The starting design was a 71-residue minibinder set against a bacterial DUF559 domain-containing protein.

Target sequence: MSLSQSKKLRFIAKELCRELRKNSTHSERILWEIVRNRKLNGFKINRQFPIFYDLNGVENFFIADFYCHQKKLVIEIDGGYHQRQIDYDKIRTEIINSLGIKVIRFKNEEIENNLKDVLNKIKNELQYT

Starting design: RFKGAGFFDPGVKKTLEQVDAAFDVLLDFLQARRAGKLTPAKKAEIRKEYLKVRQYFSPEAQEYIEEVLNQ

The predicted pose of the binder on its target:
Amino acid sequence: MSLSQSKKLRFIAKELCRELRKNSTHSERILWEIVRNRKLNGFKINRQFPIFYDLNGVENFFIADFYCHQKKLVIEIDGGYHQRQIDYDKIRTEIINSLGIKVIRFKNEEIENNLKDVLNKIKNELQYT
Amino acid sequence: RFKGAGFFDPGVKKTLEQVDAAFDVLLDFLQARRAGKLTPAKKAEIRKEYLKVRQYFSPEAQEYIEEVLNQ
Repeated sequence: MSLSQSKKLRFIAKELCRELRKNSTHSERILWEIVRNRKLNGFKINRQFPIFYDLNGVENFFIADFYCHQKKLVIEIDGGYHQRQIDYDKIRTEIINSLGIKVIRFKNEEIENNLKDVLNKIKNELQYT
Repeated sequence: RFKGAGFFDPGVKKTLEQVDAAFDVLLDFLQARRAGKLTPAKKAEIRKEYLKVRQYFSPEAQEYIEEVLNQ
């Protein structure tokens, strides 16, 4: 990846993150209100955060729904998916794990209907990493 | 919706030239959208170039871009 291509990629990532924050889902807004401004046990958790990686000399990125850099923890909210999207999520997780980052995933329904359990799991992950 | 999926499909081989072509299309799309200049004519222009590089984008990116371009 050339320096020019790396700059293009970072501009693209920035614009996509801006779009995702502007068009947050209901579940994303619920969780964000709880974790923003270090409200969840003092940890800094970013939303719609770009994480860059290099695969076979080609730089790429994914956008984490929520990311705690201090603990190298990604929190993902998954909607219903077709099988193709499920397979892609497995590849994505393998890449993220190769960076030393742990991924935990919740369904929209868990955020909306079982929020206490979601928060307990997040707090537990933040404590033990 | 583009929800933190990778920009490129990591399972598709691509050269640096193909990556650069895909970047140019996406940059044109995002800049036009941000500037409020995503007219029907501009969408058609971008769609033509996007179809040449569509295979290099992740399924999530494809859905996001196509949802906007096909409005």

All structures and binding effects described here were predicted computationally, and none is an experimental finding.

The binder's N-terminal loop ran along a target strand, forming backbone hydrogen bonds with target F61 and I63. Its first helix laid F23, L26, L27 and L30 around target I12, flanked by salt bridges to target K8, E15 and E19. From the third helix, binder Y64 rested on target L16 and E19.

## Step 1: Positions 20 and 64

D to H at position 20 was paired with Y to H at position 64. The aspartate had formed a salt bridge with target K8, and the tyrosine had touched target L16 and E19. The pair was predicted to make the binder bind worse and was dropped. No reliable placement on the target emerged, so the cause remained unclear.

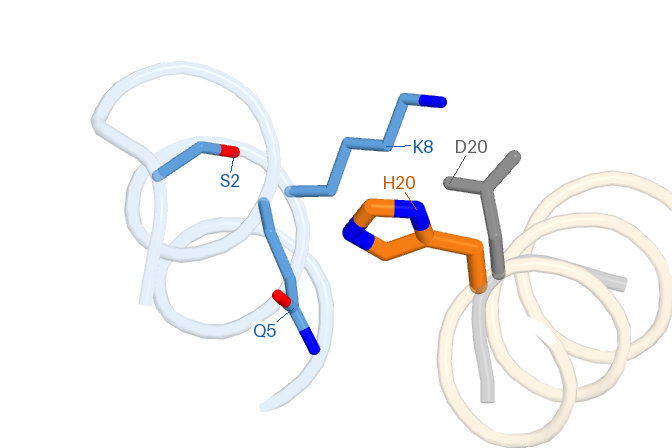
D to H at position 20 near target S2, Q5 and K8, with the old side chain gray, the new one orange and target residues blue. Each close-up shows one of several predicted models, with close polar atoms joined by dashes; the description keeps to bonds found in a majority of the models.

## Step 2: Position 23

F to L at position 23 replaced a first-helix ring that lay against target M1, Q5, K8, L9 and I12. For this variant, predicted affinity rose sharply over the start, and it became the best design so far. Leucine touched only target Q5, K8 and L9, while binder K3 gained a salt bridge to target D65. The smaller side chain may have let the helices settle together more comfortably.

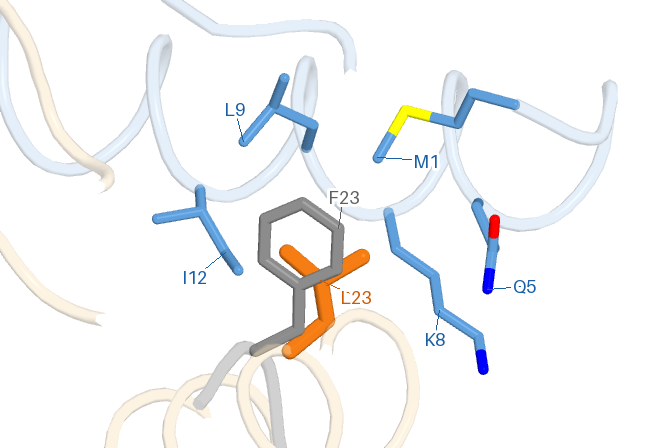
F to L at position 23, with target M1, Q5, K8, L9 and I12.

## Step 3: Positions 8 and 58

F to L at position 8 came with S to Y at position 58, both in loops. The phenylalanine had touched target L9 and N60; the serine had no lasting partner. Relative to the best design so far, the pair seemed to disfavor the modelled complex and was set aside. Tyrosine reached target Y88, but leucine kept only a backbone hydrogen bond to target N60, and binder F7 lost its backbone bonds. A looser loop may have outweighed the new contact.

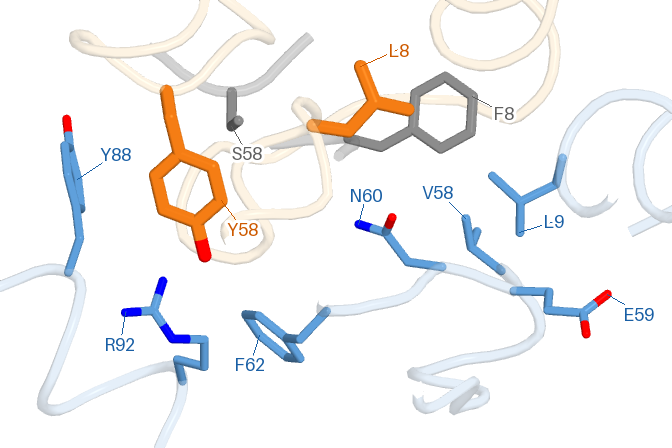
F to L at position 8 and S to Y at position 58, with target L9, N60 and Y88.

## Step 4: Position 7

F to Y at position 7 added a hydroxyl to a loop ring nestled among target L9, I12, L16 and F61. The mutation was predicted to weaken binding and was not kept. Tyrosine lost target L9 and I12, along with the backbone bond to target F61. This nonpolar pocket probably accommodated the hydroxyl poorly.

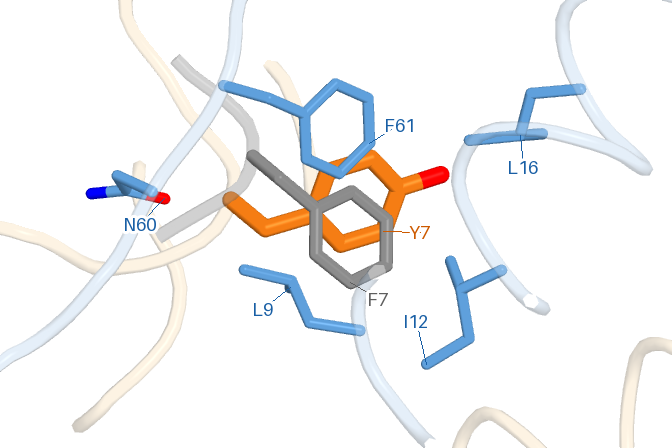
F to Y at position 7, with target L9, I12, L16 and F61.

## Step 5: Positions 6 and 33

G to H at position 6 accompanied R to K at position 33. The loop glycine had only grazed target Y53, N60, F61 and F62, while the helical arginine paired with target E19. For this variant, computed affinity rose, and both mutations were carried forward. Histidine hydrogen-bonded to target Y53 and lay against it and target F62, R92 and I95; lysine preserved the salt bridge. Filling the space beside the loop plausibly helped, although neither mutation was tested alone.

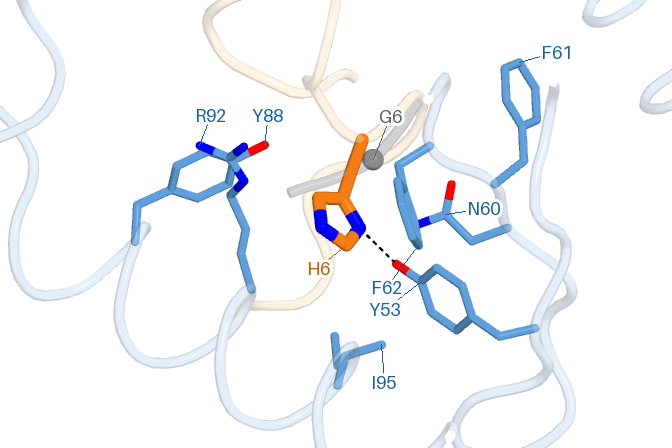
G to H at position 6, with target Y53, F62, R92 and I95.

## Step 6: Position 61

A to I at position 61 enlarged a third-helix residue that had no persistent target contact. Relative to the best design so far, it appeared to favor complex formation in the model and was retained. Isoleucine merely brushed target L16, too little to explain the gain directly. The effect may have been indirect, since binder F2 now reached target L20 and binder A5 formed a backbone hydrogen bond with target I63.

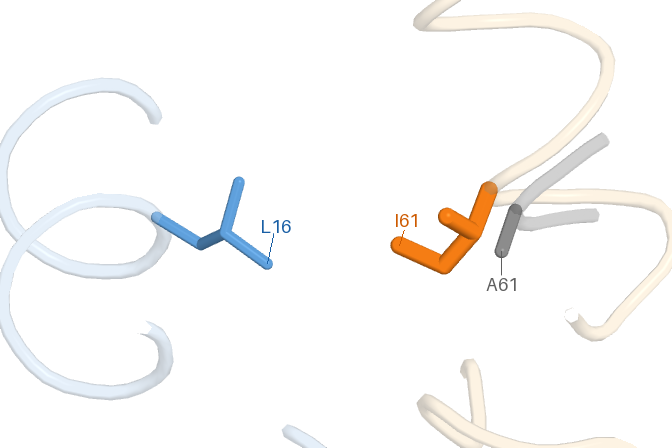
A to I at position 61, beside target L16.

## Step 7: Position 5

A to E at position 5 put a charge on the loop residue whose backbone paired with target I63. This made the binder bind worse in the prediction, so alanine stayed. Glutamate formed a salt bridge with target R92, but the backbone bond disappeared, as did binder E60's bridge to that same arginine. The new ion pair apparently displaced an existing one and disturbed the loop.

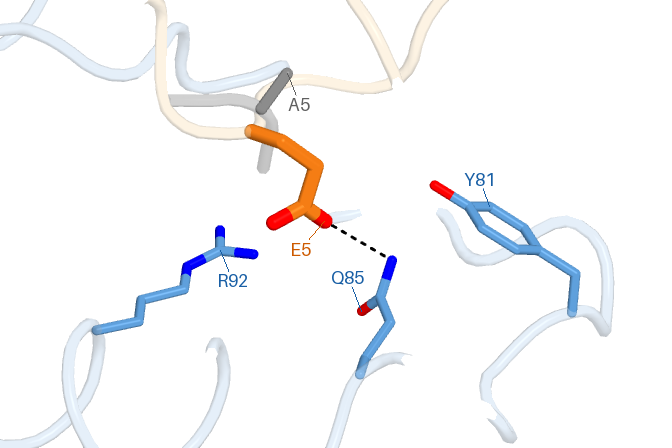
A to E at position 5, with target Y81, Q85 and R92.

## Step 8: Position 2

F to L at position 2 trimmed a loop side chain that touched target L16, L20 and I63. Predicted affinity for this variant stayed about level, and phenylalanine was kept. Leucine held only target L20, suggesting that the ring's other contacts contributed little.

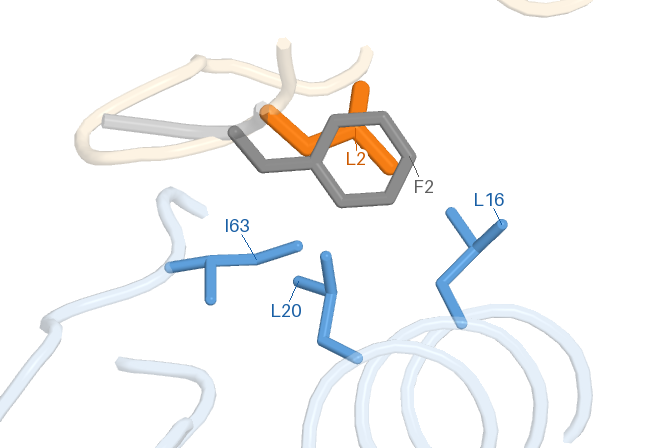
F to L at position 2, with target L16, L20 and I63.

## Step 9: Positions 6 and 7

H to G at position 6 was combined with F to L at position 7. Histidine had engaged target Y53, F62 and R92, and phenylalanine had filled the pocket of target L9, I12, L16 and F61. Against the best design so far, the pair was predicted to disfavor binding and was dropped. Glycine made a backbone bond to target Y88, and leucine retained only target F61. Lost packing at either position could have been responsible.

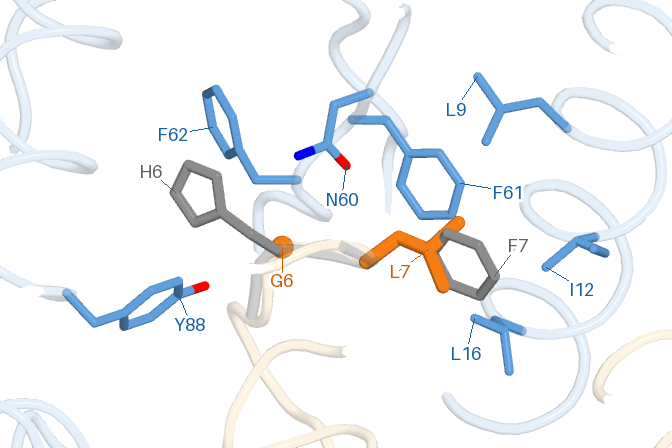
H to G at position 6 and F to L at position 7, with target L9, I12, L16, F61, F62 and Y88.

## Step 10: Positions 6 and 64

H to K at position 6 came with Y to I at position 64. Besides their packing, histidine had hydrogen-bonded to target Y53 and tyrosine to target E19. Together the mutations made predicted binding far worse, and neither was kept. Lysine lay against target Y88 and R92 without reaching target Y53, isoleucine found no stable partner, and binder E60 lost its salt bridge. A positive charge beside target R92 may have been costly, but the two effects were not separated.

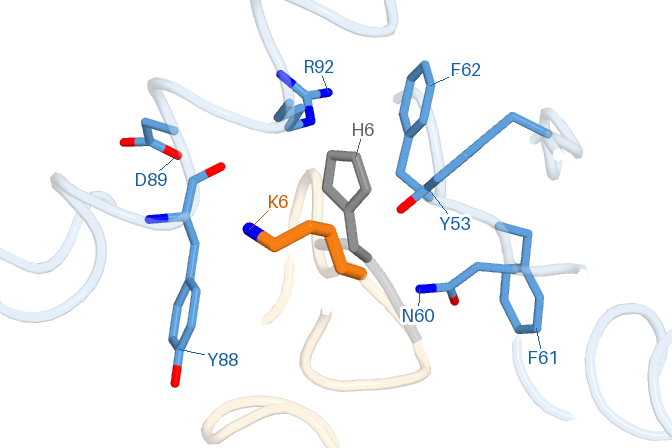
H to K at position 6, with target Y53, F62, Y88 and R92.

## Step 11: Position 59

P to L at position 59 altered a third-helix residue in light contact with target R92. For this variant, modelled affinity fell, and proline remained. Leucine reached target R84, but binder A5 lost its backbone bond to target I63 and binder H6 left target F62. The mutation seemed to have shifted the N-terminal loop toward target Y88 and away from the strand.

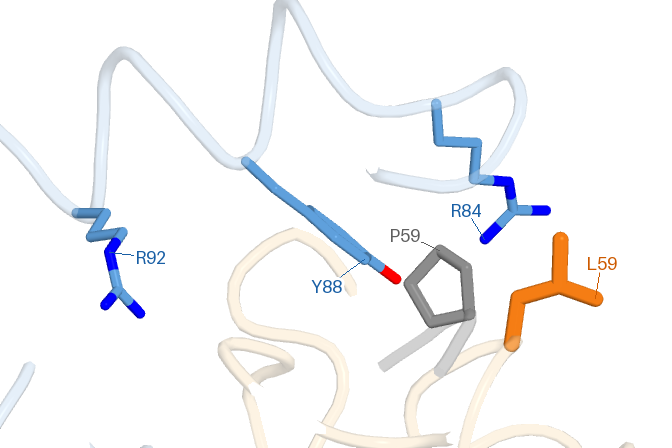
P to L at position 59, with target R84, Y88 and R92.

## Step 12: Position 2

F to V at position 2 put a short, branched side chain where the ring had met target L16, L20 and I63. Relative to the best design so far, it left predicted complex formation essentially unaffected and was not adopted. Like leucine, valine touched only target L20, which again appeared sufficient.

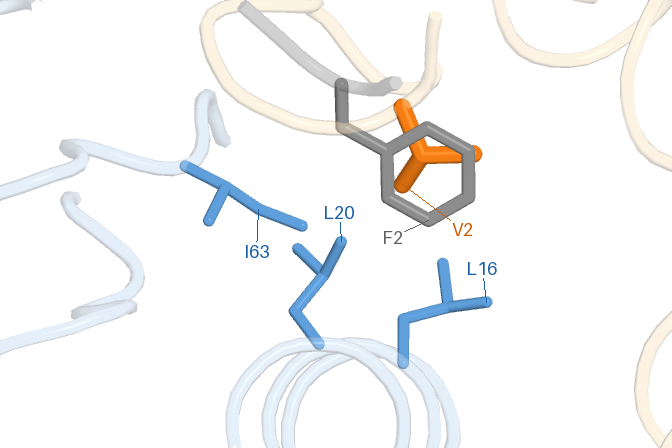
F to V at position 2, with target L16, L20 and I63.

## Step 13: Position 26

L to M at position 26 lengthened a first-helix side chain resting on target I12. The binder was predicted to bind about as before, and leucine stayed. Methionine touched both target I12 and L16; its greater flexibility may have offset the added contact.

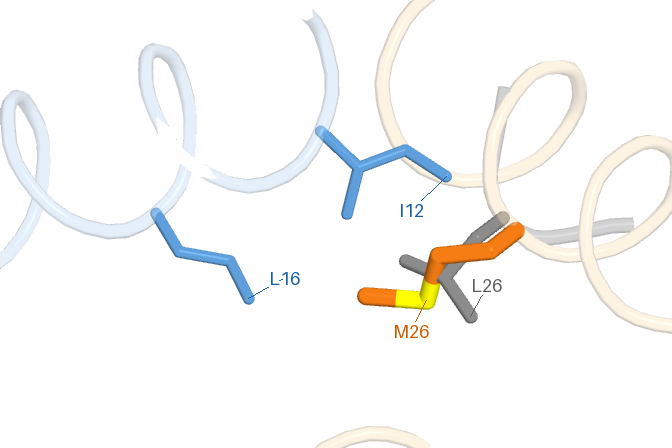
L to M at position 26, with target I12 and L16.

## Step 14: Position 7

F to Q at position 7 substituted a polar amide for the ring lying among target L9, I12, L16 and F61. For this variant, computed affinity fell steeply, and the mutation was discarded. Glutamine kept its packing and backbone bond with target F61 but lost the three aliphatic partners. Backbone pairing thus seemed unable to make up for an unfilled hydrophobic pocket.

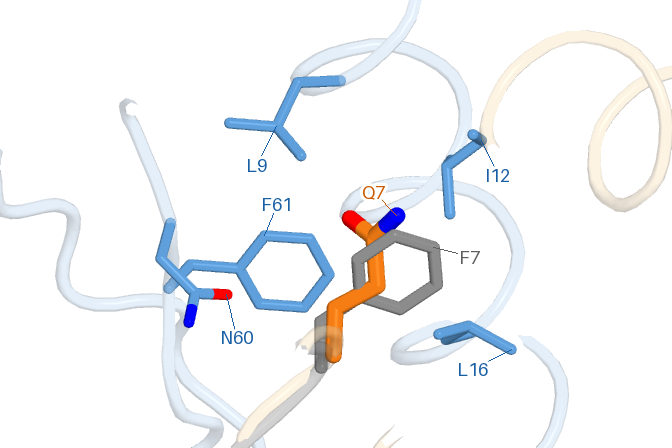
F to Q at position 7, with target L9, I12, L16 and F61.

## Step 15: Position 64

Y to N at position 64 removed a ring that lay on target L16 and hydrogen-bonded to target E19. Compared with the best design so far, complex formation seemed little changed in the model, and tyrosine was retained. Asparagine made no lasting contact, so the tyrosine's interactions appeared dispensable. This pointed toward the lysine as the larger problem in step 10, without proving it.

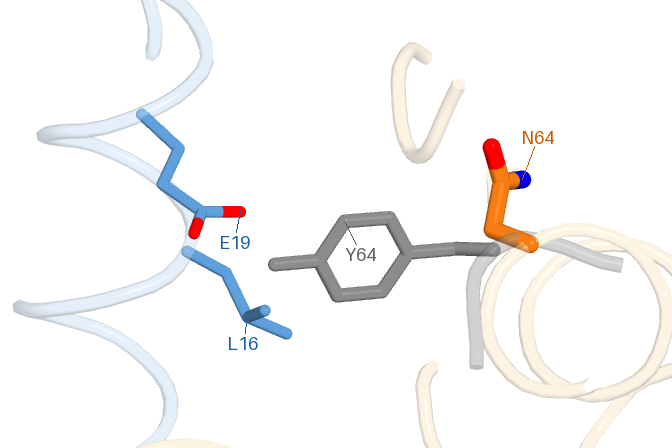
Y to N at position 64, with target L16 and E19.

## Step 16: Positions 7 and 64

F to P at position 7 was joined by Y to W at position 64. Phenylalanine had occupied the pocket beside target F61, and tyrosine had touched target L16 and E19. The pair was predicted to weaken binding and was rejected. Tryptophan kept both partners, whereas proline touched only target F61 and, lacking an amide hydrogen, made no backbone bond to it. Proline was the likelier cause, though it was not tested alone.

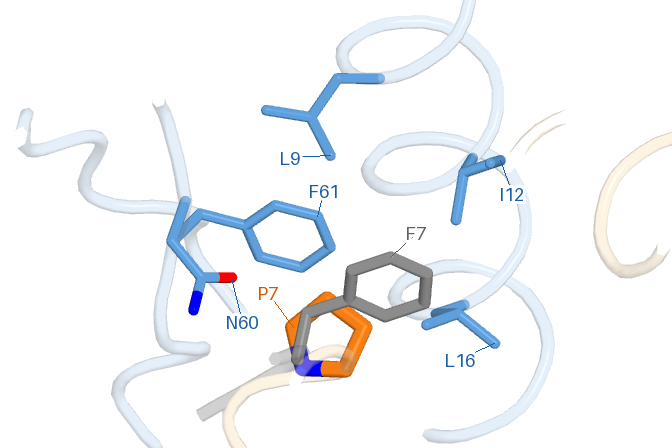
F to P at position 7, with target L9, I12, L16 and F61.

## Step 17: Positions 5 and 20

A to F at position 5 came with D to Q at position 20. Alanine had paired with the backbone of target I63, and aspartate with the charge of target K8. For this variant, expected affinity stayed roughly level, and neither mutation was adopted. Phenylalanine preserved the backbone bond and added packing against target L20 and I63, while glutamine traded the salt bridge for a hydrogen bond to target Q5. Both may have been neutral, or their effects may have cancelled.

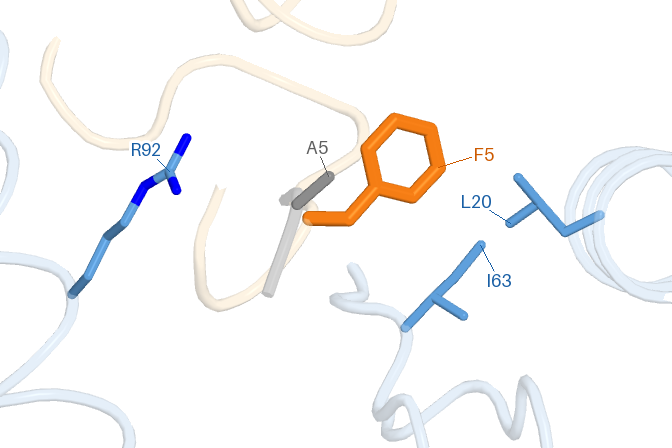
A to F at position 5, with target L20, I63 and R92.

## Step 18: Position 24

D to E at position 24 extended a first-helix acid paired with target K8. Relative to the best design so far, it seemed to leave modelled binding about the same, and aspartate remained. Glutamate formed the same salt bridge, probably because the flexible lysine could accommodate either length.

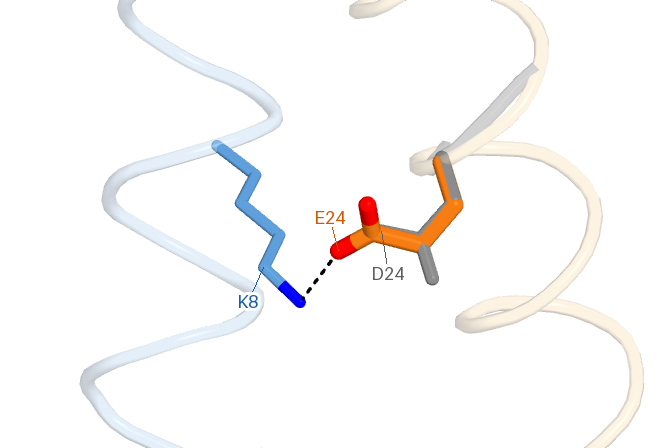
D to E at position 24, beside target K8.

## What the predictions favored

The best design overall was the one from step 6, predicted to bind far better than the start. It carried F to L at position 23, G to H at position 6, R to K at position 33 and A to I at position 61.

Final design: RFKGAHFFDPGVKKTLEQVDAALDVLLDFLQAKRAGKLTPAKKAEIRKEYLKVRQYFSPEIQEYIEEVLNQ

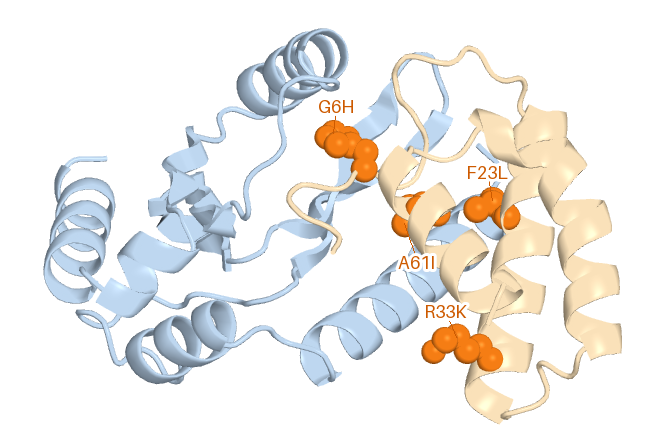
The final complex, with the target pale blue, the binder pale orange and side chains that differ from the start shown as orange spheres.

The predictions favored a binder loop paired with the backbone of target F61 and I63. Phenylalanine at position 7 filled the pocket of target L9, I12, L16 and F61, and the best designs had histidine at position 6, against target Y53. Along the first helix, leucine was strongly preferred to phenylalanine at position 23, within a hydrophobic face bordered by charges complementary to target K8, E15 and E19. Isoleucine was preferred to alanine at position 61. Position 2 tolerated smaller hydrophobic residues, position 24 either acid, position 26 methionine and position 64 asparagine.

The predictions disfavored every variant that replaced binder F7, as well as glutamate at position 5, leucine at position 59 and, in paired mutations, lysine at position 6 or leucine at position 8. New contacts generally did not pay when they came at the expense of the loop's hold on the target strand and its neighboring pocket.